# Editing an antibody Fv against a bacterial virulence factor domain-containing protein

Target sequence: MSEYQIMRWREIPSMVIARKGETTIKVMLESRFQEAIDEAAMRLGAIDADAYTSGWNRDPWVEADDSPDVLASRITQELEEDLSVEKLEALLNNIGEK

Starting heavy chain (HC) and light chain (LC), each numbered sequentially: VH: EVQLQQSGAELVKAGASVKLSCPASGLPDIPDVSHWVKQRPEQGLEWIGRIYLLNGDTKFDPKFQGKATITADTSSNTAYLQLSSLTSEDTAVYYCARYLGLLFMYWGQGTTLTVSS VL: DIQMTQSSSSFSVSLGDRVTITCKATEDLKYFLAWYQQKPGSAPRLLISGASKLVTGVPSRFSGSGSGKDYTLSITSLQTEDVATYYCQQHNIYATTFGGGTKLEIK

The predicted pose of the binder on its target:
């Protein structure tokens, strides 16, 4: 069984990590996600090294049947499709309300 | 300890190309961005561009489009700046900086490039 | 495209002076402005982030203020080691820009 986890800054995904045994695959989402992360950090005032670094987190590992390469690519594609430009903008607009 | 150990000084002829390197060590295990900054003698700092190391995505200041190419090698944690068609205007110190958040948190020592006729 | 203007390219100063350096942007920066110190032969050193947040290890005689398009770096009781060039930087997710620099010189 392979497993994957999503690495995020706050709630914004950045990278999918998939592994099986000693094999690990890391796939970064499209650059618009890092741009959204930078914008979120700016809006929240998390702009020094300590504050920015503390925003990073990893989801729990999830088991899956695919090989790590296939798994990382599939989950990355799903995230990119689910988080359209419009949805990502909506996420950014709500991030400062809490 | 974070260290950005830039490649050594370069003396190159006008019209040639040059590739500067910036290997880094000691960075936190998070996605990061490498930036390049130019400083001509007795002048201010000019941002050239940046690269997201893992996926190779780049963005440049418009005045460096066509002049500069930025690449990275994730296995060696190294960013590169290539400058083409060198002129005397390219004589400068070039700094690399590694970015955490929106600020240039770690700076290399700079690489001096001298373009000769 | 955001332009950054520092009000003076150089100041003549004396030890113990209060020194004020200003930086003006063409657009509202919403406090996303940094200040750097650079001495000859060295890379810039970050002093202030977020317009007013003093970086750990920077002496408390340095302070930053401002909002919108207008920002200020202040040094109270200038010391010998403060003689340097100071740059402002706007930080934007698409591009970043530096001011032209302000050099401090001892009278």
């Amino acid at each position: 069984m392979s497993e994957y986890q999503i690495m995020r800054w706050r709630e914004i995904p950045s990278m999918v990590i998939a592994r099986k045994g000693e094999t690990t695959i890391k796939v970064m989402l499209e650059s618009r996600f890092q741009e959204a992360i930078d914008e979120a950090a700016m809006r929240l005032g998390a702009i020094d090294a300590d504050a920015y670094t503390s925003g990073w987190n990893r989801d729990p590992w999830v088991e899956a049947d695919d090989s790590p390469d296939v798994l990382a690519s599939r989950i990355t594609q799903e995230l990119e499709e689910d988080l359209s430009v419009e949805k990502l903008e909506a996420l950014l607009n709500n991030i400062g309300e809490k | 300890e974070v260290q950005l150990q830039q490649s050594g000084a370069e003396l190159v002829k006008a019209g040639a190309s040059v590739k500067l390197s910036c290997p880094a060590s000691g960075l936190p295990d998070i996605p990061d961005v490498s930036h390049w900054v130019k400083q001509r003698p007795e002048q201010g700092l000019e941002w050239i561009g940046r690269i997201y190391l893992l996926n190779g995505d780049t963005k440049f200041d418009p005045k460096f489009q066509g002049k500069a190419t930025i690449t990275a090698d994730t296995s060696s944690n190294t960013a590169y700046l290539q400058l083409s068609s060198l002129t005397s205007e390219d004589t400068a110190v070039y700094y690399c900086a590694r970015y955490l958040g929106l600020l240039f948190m770690y700076w290399g020592q700079g690489t001096t490039l001298t373009v000769s006729s | 495209d955001i332009q950054m203007t520092q009000s003076s390219s150089s100041f003549s100063v004396s030890l113990g002076d209060r020194v004020t350096i200003t930086c003006k942007a063409t657009e509202d920066l919403k406090y996303f402005l940094a200040w750097y110190q650079q001495k000859p032969g060295s890379a810039p050193r970050l002093l202030i982030s977020g317009a007013s947040k003093l970086v750990t290890g920077v002496p408390s005689r340095f302070s930053g203020s401002g909002s919108g398009k207008d920002y200020t770096l202040s040094i109270t009781s200038l010391q010998t080691e403060d003689v340097a060039t100071y740059y402002c930087q706007q930080h934007n997710i698409y591009a970043t820009t530096f001011g032209g620099g302000t050099k401090l010189e001892i009278k």

All structures and binding outcomes here come from prediction, and none has been measured.

## HC G101P

Is HC G101P predicted to strengthen or weaken binding? Neither: predicted binding stays about the same, so the starting design stays.

In CDR-H3, HC Gly101 only grazes target Tyr52. Proline rests against target Asp38 and HC Tyr99 picks up target Ala49, but HC Leu102 loses Asp38, which may cancel the gains.

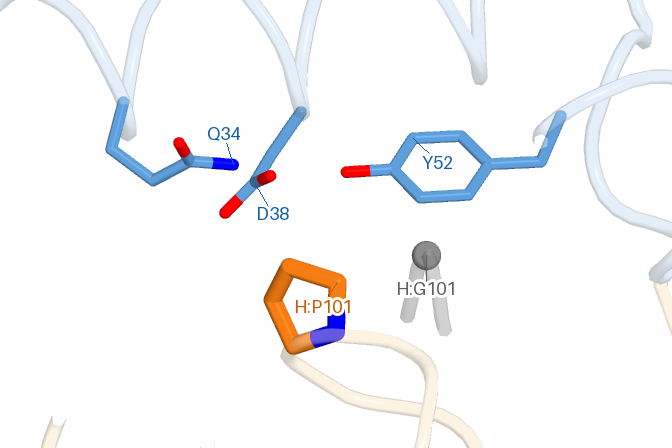
HC G101P near target Gln34, Asp38 and Tyr52, with the old residue overlaid in gray, the new one in orange and the target in blue. In every panel, a dashed line is a polar contact in that particular model; only those that persist from model to model count as bonds in the text.

## HC D57N + LC I93D

How should HC D57N + LC I93D compare with the starting design? Binding is likely comparable, and neither edit is kept.

HC Asp57 hydrogen-bonds to target Ser31 but sits near the like-charged target Glu35. Asparagine removes both bond and repulsion, plausibly an even trade. LC position 93 makes no lasting contact either way. The pose shifts, and HC Arg50 loses its salt bridge to target Glu35.

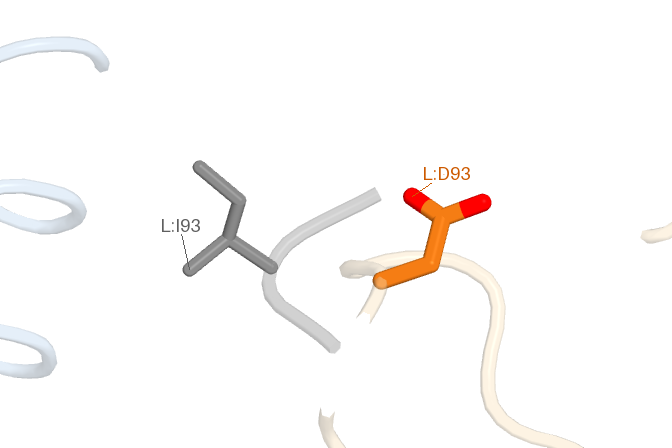
LC I93D, with no target residue close enough to draw.

## HC L102R

True or false: would HC L102R outperform the starting design? True, it is predicted to bind better, and it becomes the best design so far.

HC Leu102 lies against target Asp38 and Met42. Arginine keeps the Met42 contact and adds a salt bridge to target Glu39. Its long stem and charged tip appear to suit a spot where greasy and acidic surfaces meet. Nearby, HC Tyr99 gains target Ala49, and HC Leu100 reaches target Asp38.

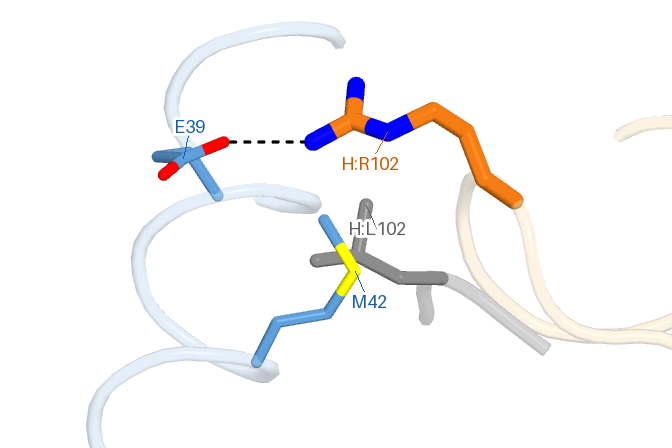
HC L102R beside target Glu39 and Met42.

## HC L100N + HC G101L

Does HC L100N + HC G101L retain less affinity than the best design so far? No, its predicted affinity is far higher, and both edits carry forward.

HC Leu100 contacts target Asp38, Ala41, Ile47 and Tyr52, while HC Gly101 contributes little. In the mutant, HC Leu101 covers target Asp38, Met42, Ile47 and Tyr52, and its backbone hydrogen-bonds to Asp38. HC Asn100 hydrogen-bonds to target Tyr52. Moving the leucine along seems to preserve hydrophobic cover while adding polar bonds, though neither edit can take the credit alone.

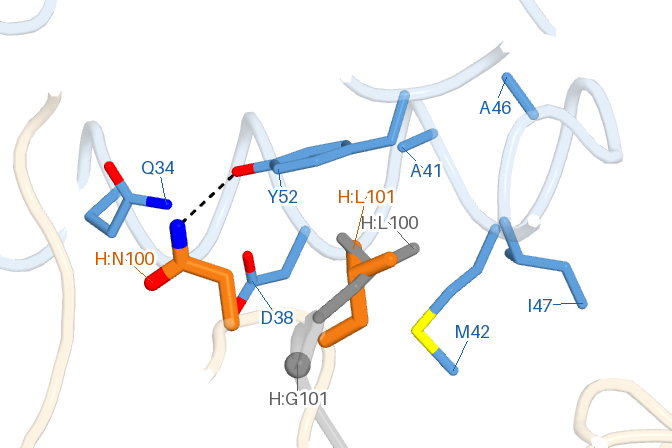
HC L100N + HC G101L among target Asp38, Met42, Ile47 and Tyr52.

## HC I30Q + HC D57N + HC K59N

Is HC I30Q + HC D57N + HC K59N predicted to strengthen or weaken binding? It is predicted to weaken it, and the edits are dropped.

HC Ile30 nestles against target Met7, Tyr52 and Trp56, whereas glutamine keeps only Trp56. HC Asn57 still bonds to target Ser31, but HC Asn59 lacks lysine's salt bridge to target Glu35. Lost hydrophobic contact and lost charge pairing could both contribute.

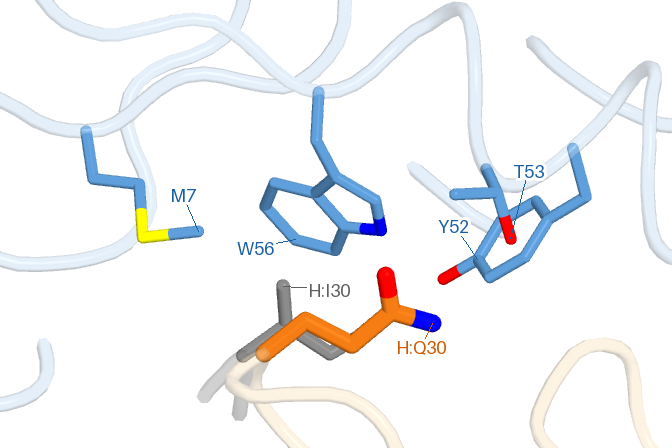
HC I30Q near target Met7, Tyr52 and Trp56.

## LC S49R

What is the expected outcome of LC S49R? Binding is likely comparable to the best design so far, so serine stays.

This framework serine just brushes target Ile47. Arginine bonds to that residue's backbone and lies along target Ile47 and Asp48, while HC Ile30 loses target Met7. The new contacts bring no clear net benefit.

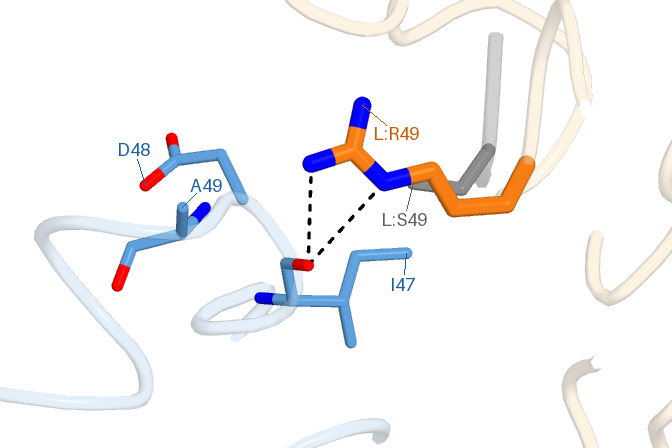
LC S49R beside target Ile47, Asp48 and Ala49.

## HC Y52W + HC Y99S

Would HC Y52W + HC Y99S outperform the best design so far? No, its predicted binding is far weaker, and both tyrosines stay.

HC Tyr52 fits against target Met28, Ser31 and Gln34, and tryptophan loses Ser31. HC Ser99 gives up faint contacts with target Ala49 and Tyr52. The pose shifts: despite new contacts elsewhere, HC Arg50 and Lys59 lose target Glu35, and HC Asn100 loses its bond to target Tyr52. That wider disruption may explain the drop.

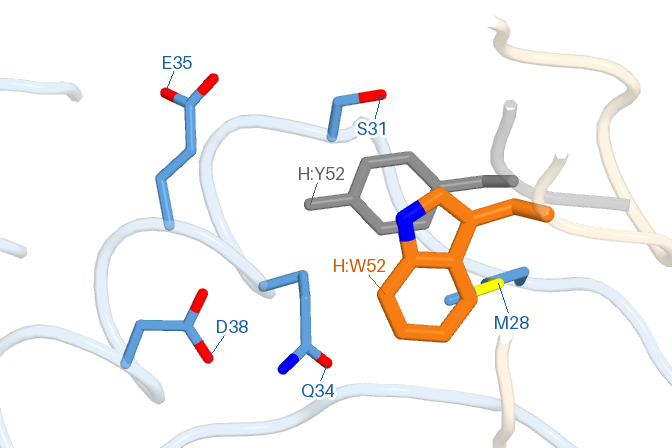
HC Y52W near target Met28, Ser31 and Gln34.

## HC R50N + HC R102W + LC K53M

Does HC R50N + HC R102W + LC K53M retain less affinity than the best design so far? Yes, far less by prediction, and it is set aside.

The HC arginines take their salt bridges to target Glu35 and Glu39 with them. HC Trp102 meets target Asp38 and Ile47, and LC Met53 adds target Gly45 to the existing Ile47 contact. Nonpolar contacts seem a poor substitute for charge pairing on this acidic helix.

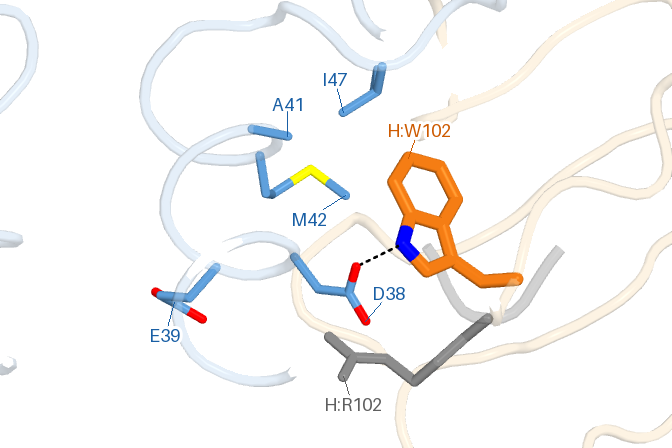
HC R102W near target Asp38, Glu39, Met42 and Ile47.

## HC L101Q + LC S49N

Should HC L101Q + LC S49N strengthen or weaken binding? It is predicted to weaken it greatly, so neither edit stays.

HC Gln101 keeps contact with target Asp38 but loses the backbone bond, along with target Met42, Ile47 and Tyr52. LC Asn49 settles against target Ile47, and HC Arg50 loses its salt bridge. A polar amide probably suits the hydrophobic patch poorly, although its effect is not isolated.

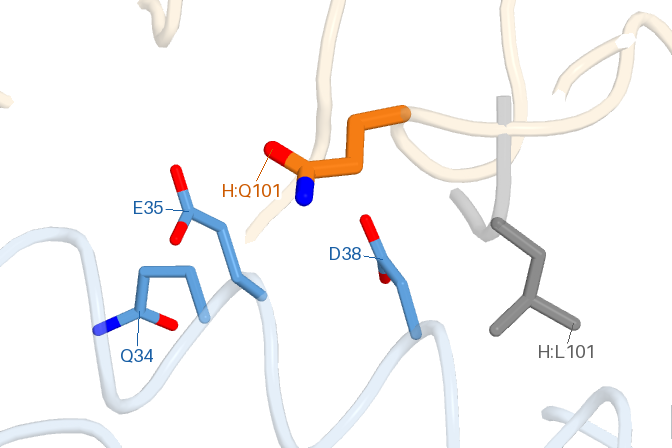
HC L101Q near target Gln34, Glu35 and Asp38.

## HC D29R + HC R102M

How is HC D29R + HC R102M expected to fare? Binding is likely much impaired, and the best design so far stands.

Beforehand, HC Asp29 pairs with target Lys26 and Arg58, and HC Arg102 with target Glu39. The mutant cannot be placed reliably, so its contacts are unknown. Repulsion at HC position 29 and lost charge at 102 are plausible causes.

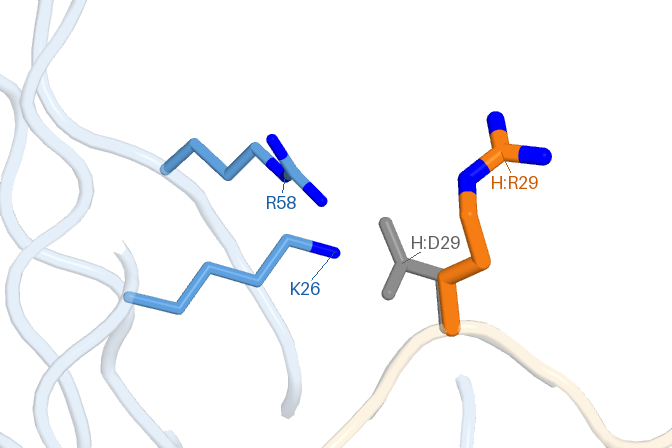
HC D29R laid onto the earlier design's pose, near target Lys26 and Arg58.

## HC Y52K + HC L54D + HC N100D

True or false: would HC Y52K + HC L54D + HC N100D beat the best design so far? False, its modelled binding is far worse, and it is discarded.

HC Lys52 loses the ring's contacts with target Met28, Ser31 and Gln34. HC Asp54 trades target Met28 for a glancing touch on Met15, and HC Asp100 no longer bonds to target Tyr52. With losses at every edited site, the blame cannot be divided.

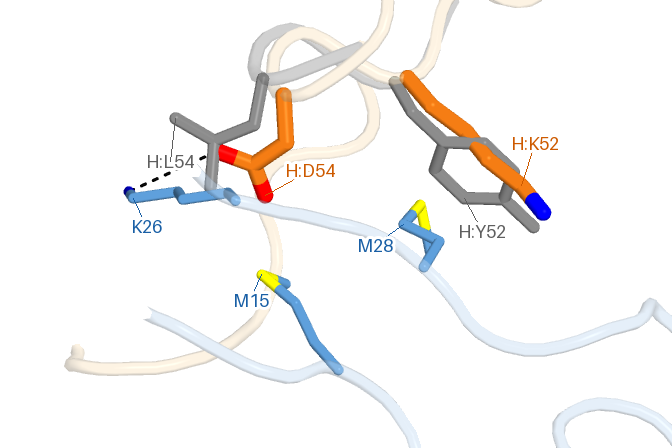
HC Y52K + HC L54D near target Met15, Lys26 and Met28.

## HC I30L + HC D57L + LC F32V

Does HC I30L + HC D57L + LC F32V hold less affinity than the best design so far? Yes, its computed affinity is far lower, and nothing carries forward.

HC Leu30 keeps target Trp56 but loses Met7 and Tyr52, suggesting that shape matters as well as greasiness. HC Leu57 cannot make aspartate's bond to target Ser31, and the smaller LC Val32 no longer reaches target Met42. The HC Lys59 salt bridge and HC Asn100 hydrogen bond also disappear.

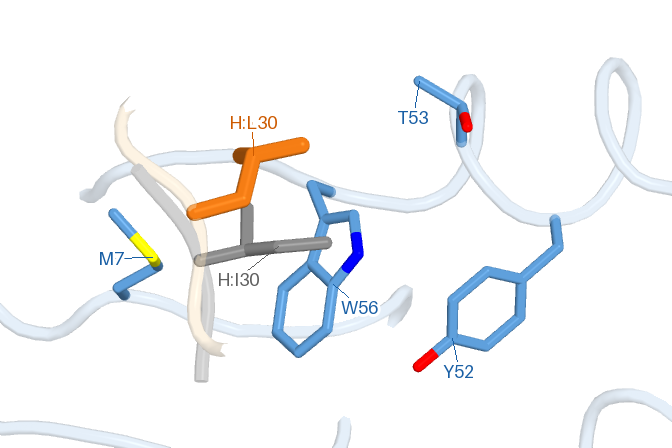
HC I30L near target Met7, Tyr52 and Trp56.

## HC D29L + HC N100K

Is HC D29L + HC N100K predicted to strengthen or weaken binding? It is predicted to weaken it sharply, and both edits are dropped.

HC Leu29 exchanges salt bridges to target Lys26 and Arg58 for a faint contact with Met7. HC Lys100 still lies against target Tyr52 but hydrogen-bonds to target Gln34 instead. The new bond apparently cannot repay those losses.

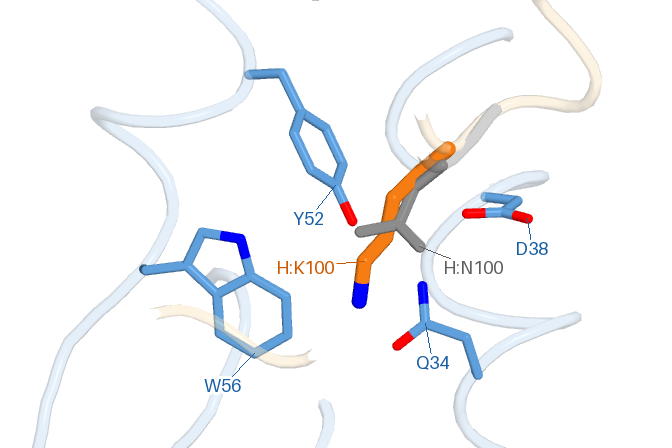
HC N100K near target Gln34, Asp38 and Tyr52.

## HC R102H + LC F32L

What outcome is expected for HC R102H + LC F32L? Binding is likely impaired relative to the best design so far, which stays.

HC His102 holds neither target Glu39 nor Met42, and HC Lys59 loses target Glu35. LC Leu32 keeps target Met42 and adds Ile47, so the missing salt bridges look the likelier cause.

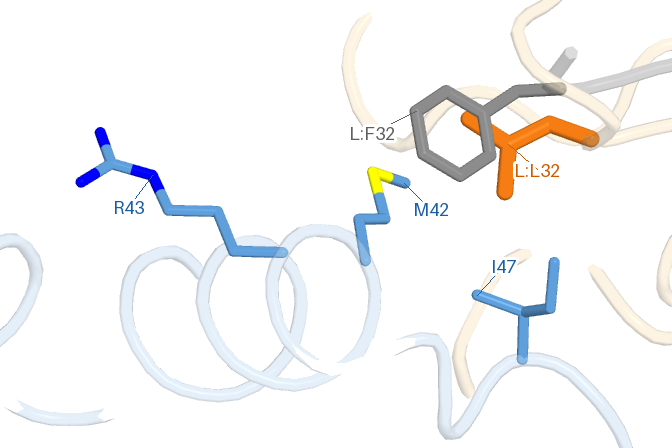
LC F32L beside target Met42, Arg43 and Ile47.

## HC L54D + LC K30R + LC F32W

Would HC L54D + LC K30R + LC F32W outperform the best design so far? Yes, it is predicted to bind better, and all three edits carry forward.

LC Lys30 has no stable partner, but arginine reaches target Glu39 despite the like charge of nearby target Arg43. LC Trp32 extends the ring's contact from target Met42 to Arg43. HC Asp54 keeps target Met28 and adds Met15, while HC Asn100 gains a bond to target Gln34. The gain belongs to the set, especially as HC L54D also appears in an earlier, much poorer mutant.

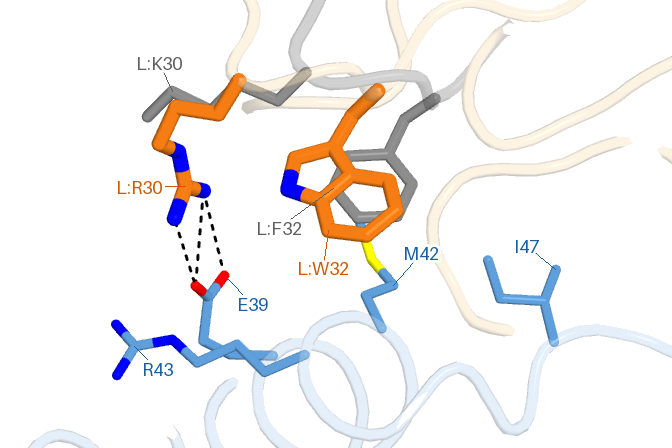
LC K30R + LC F32W beside target Glu39, Met42 and Arg43.

## HC N55F

Does HC N55F retain less affinity than the best design so far? Yes, it is predicted to retain less, so asparagine stays.

HC Asn55 touches target Met28 and hydrogen-bonds to target Ser31 and the Leu29 backbone. Phenylalanine keeps only Met28, and HC Tyr52 and Asp57 also lose interactions with target Ser31. This lone edit suggests that the site favors a small hydrogen-bonding group over hydrophobic bulk.

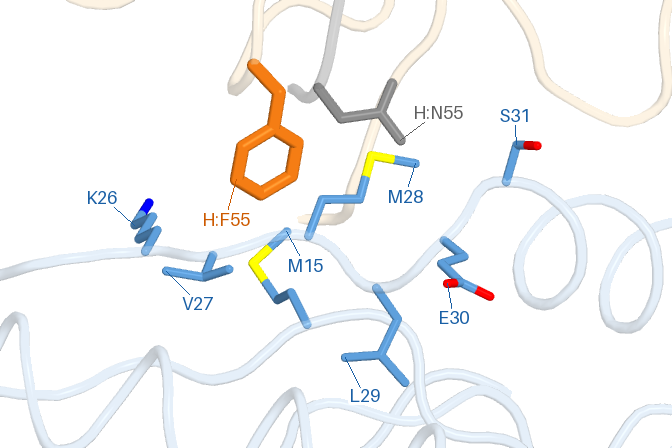
HC N55F near target Met28, Leu29 and Ser31.

## HC D29L + HC I30P + HC N100L

Should HC D29L + HC I30P + HC N100L strengthen or weaken binding? The prediction is much weaker binding, and the mutant is set aside.

HC Asp29 now only skims the target, and leucine gains target Tyr52, Thr53 and Trp56. However, HC Pro30 gives up target Tyr52 and Trp56, and HC Leu100 touches target Gln34 and Tyr52 without hydrogen bonds. HC Tyr99 also loses bonds to the backbone of target Ile47 and Asp48. These losses probably outweigh the added hydrophobic contact.

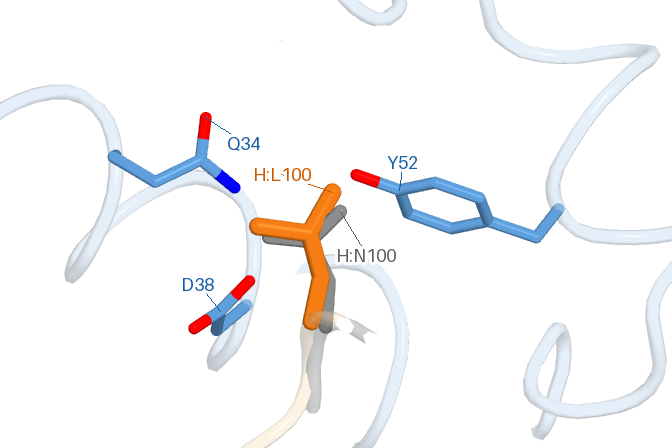
HC N100L near target Gln34, Asp38 and Tyr52.

## HC P31I + HC N55F

How should HC P31I + HC N55F compare with the best design so far? Binding is likely far weaker, and neither edit is kept.

HC Pro31 sits against target Met7 and Trp56, and isoleucine holds neither. HC Phe55 touches target Met28 and Ser31 but again lacks the hydrogen bonds. The drop exceeds that of HC N55F alone, suggesting that the proline matters too.

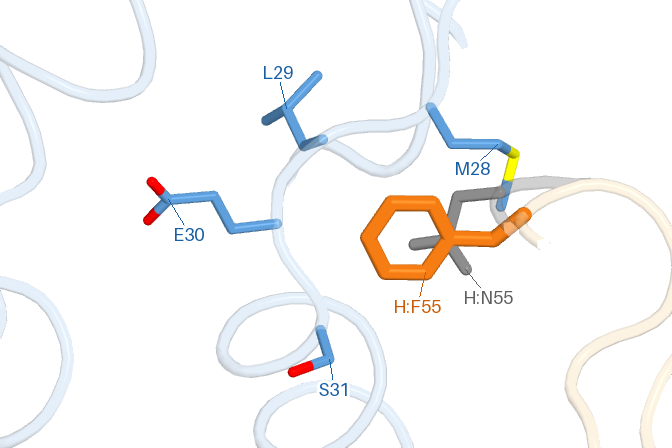
HC N55F near target Met28, Leu29, Glu30 and Ser31.

## The best design overall

The best design combines HC L54D + HC L100N + HC G101L + HC L102R + LC K30R + LC F32W. It is predicted to bind far better than the start, with a confidently modelled interface.

Its sequence: VH: EVQLQQSGAELVKAGASVKLSCPASGLPDIPDVSHWVKQRPEQGLEWIGRIYLDNGDTKFDPKFQGKATITADTSSNTAYLQLSSLTSEDTAVYYCARYNLRLFMYWGQGTTLTVSS VL: DIQMTQSSSSFSVSLGDRVTITCKATEDLRYWLAWYQQKPGSAPRLLISGASKLVTGVPSRFSGSGSGKDYTLSITSLQTEDVATYYCQQHNIYATTFGGGTKLEIK

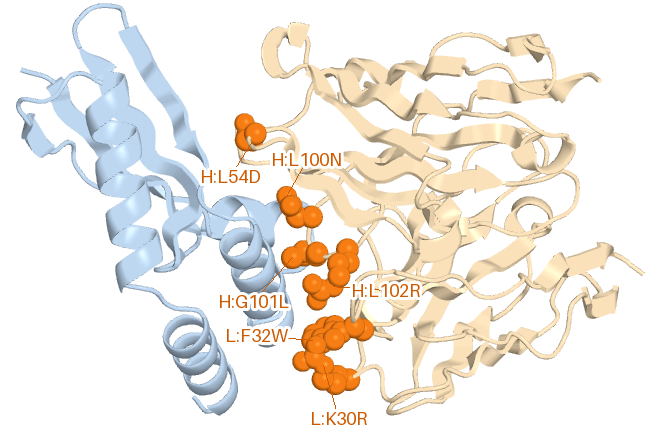
The final complex, with the target pale blue, the binder pale orange and side chains changed from the start as orange spheres.

## What this target wants

The predictions favor a CDR-H3 that mixes hydrophobic cover with polar bonds. HC Leu101 covers target Met42, Ile47 and Tyr52, HC Asn100 bonds to target Gln34 and Tyr52, and HC Tyr99 holds the target backbone from Ile47 to Ala49. A broad aromatic at LC position 32 appears to suit target Met42 and Arg43.

They also favor positive charge along the target's acidic helix: HC Arg102 and LC Arg30 for Glu39, and HC Arg50 and Lys59 for Glu35. Of these, only HC Arg102 has its benefit isolated by a single edit.

Elsewhere, the models favor HC Ile30 and Pro31 against target Met7 and Trp56. Around target Met28 and Ser31, they prefer the ring of HC Tyr52 and the small polar HC Asn55.

The changes to avoid are hydrophobic bulk at HC position 55 and, judging from combined edits, a polar residue at HC 101, replacing HC Asn100 or Arg102, and reshaping HC positions 30, 31 or 52. Extra contacts tend to help predicted binding only when the existing hydrogen bonds and salt bridges survive.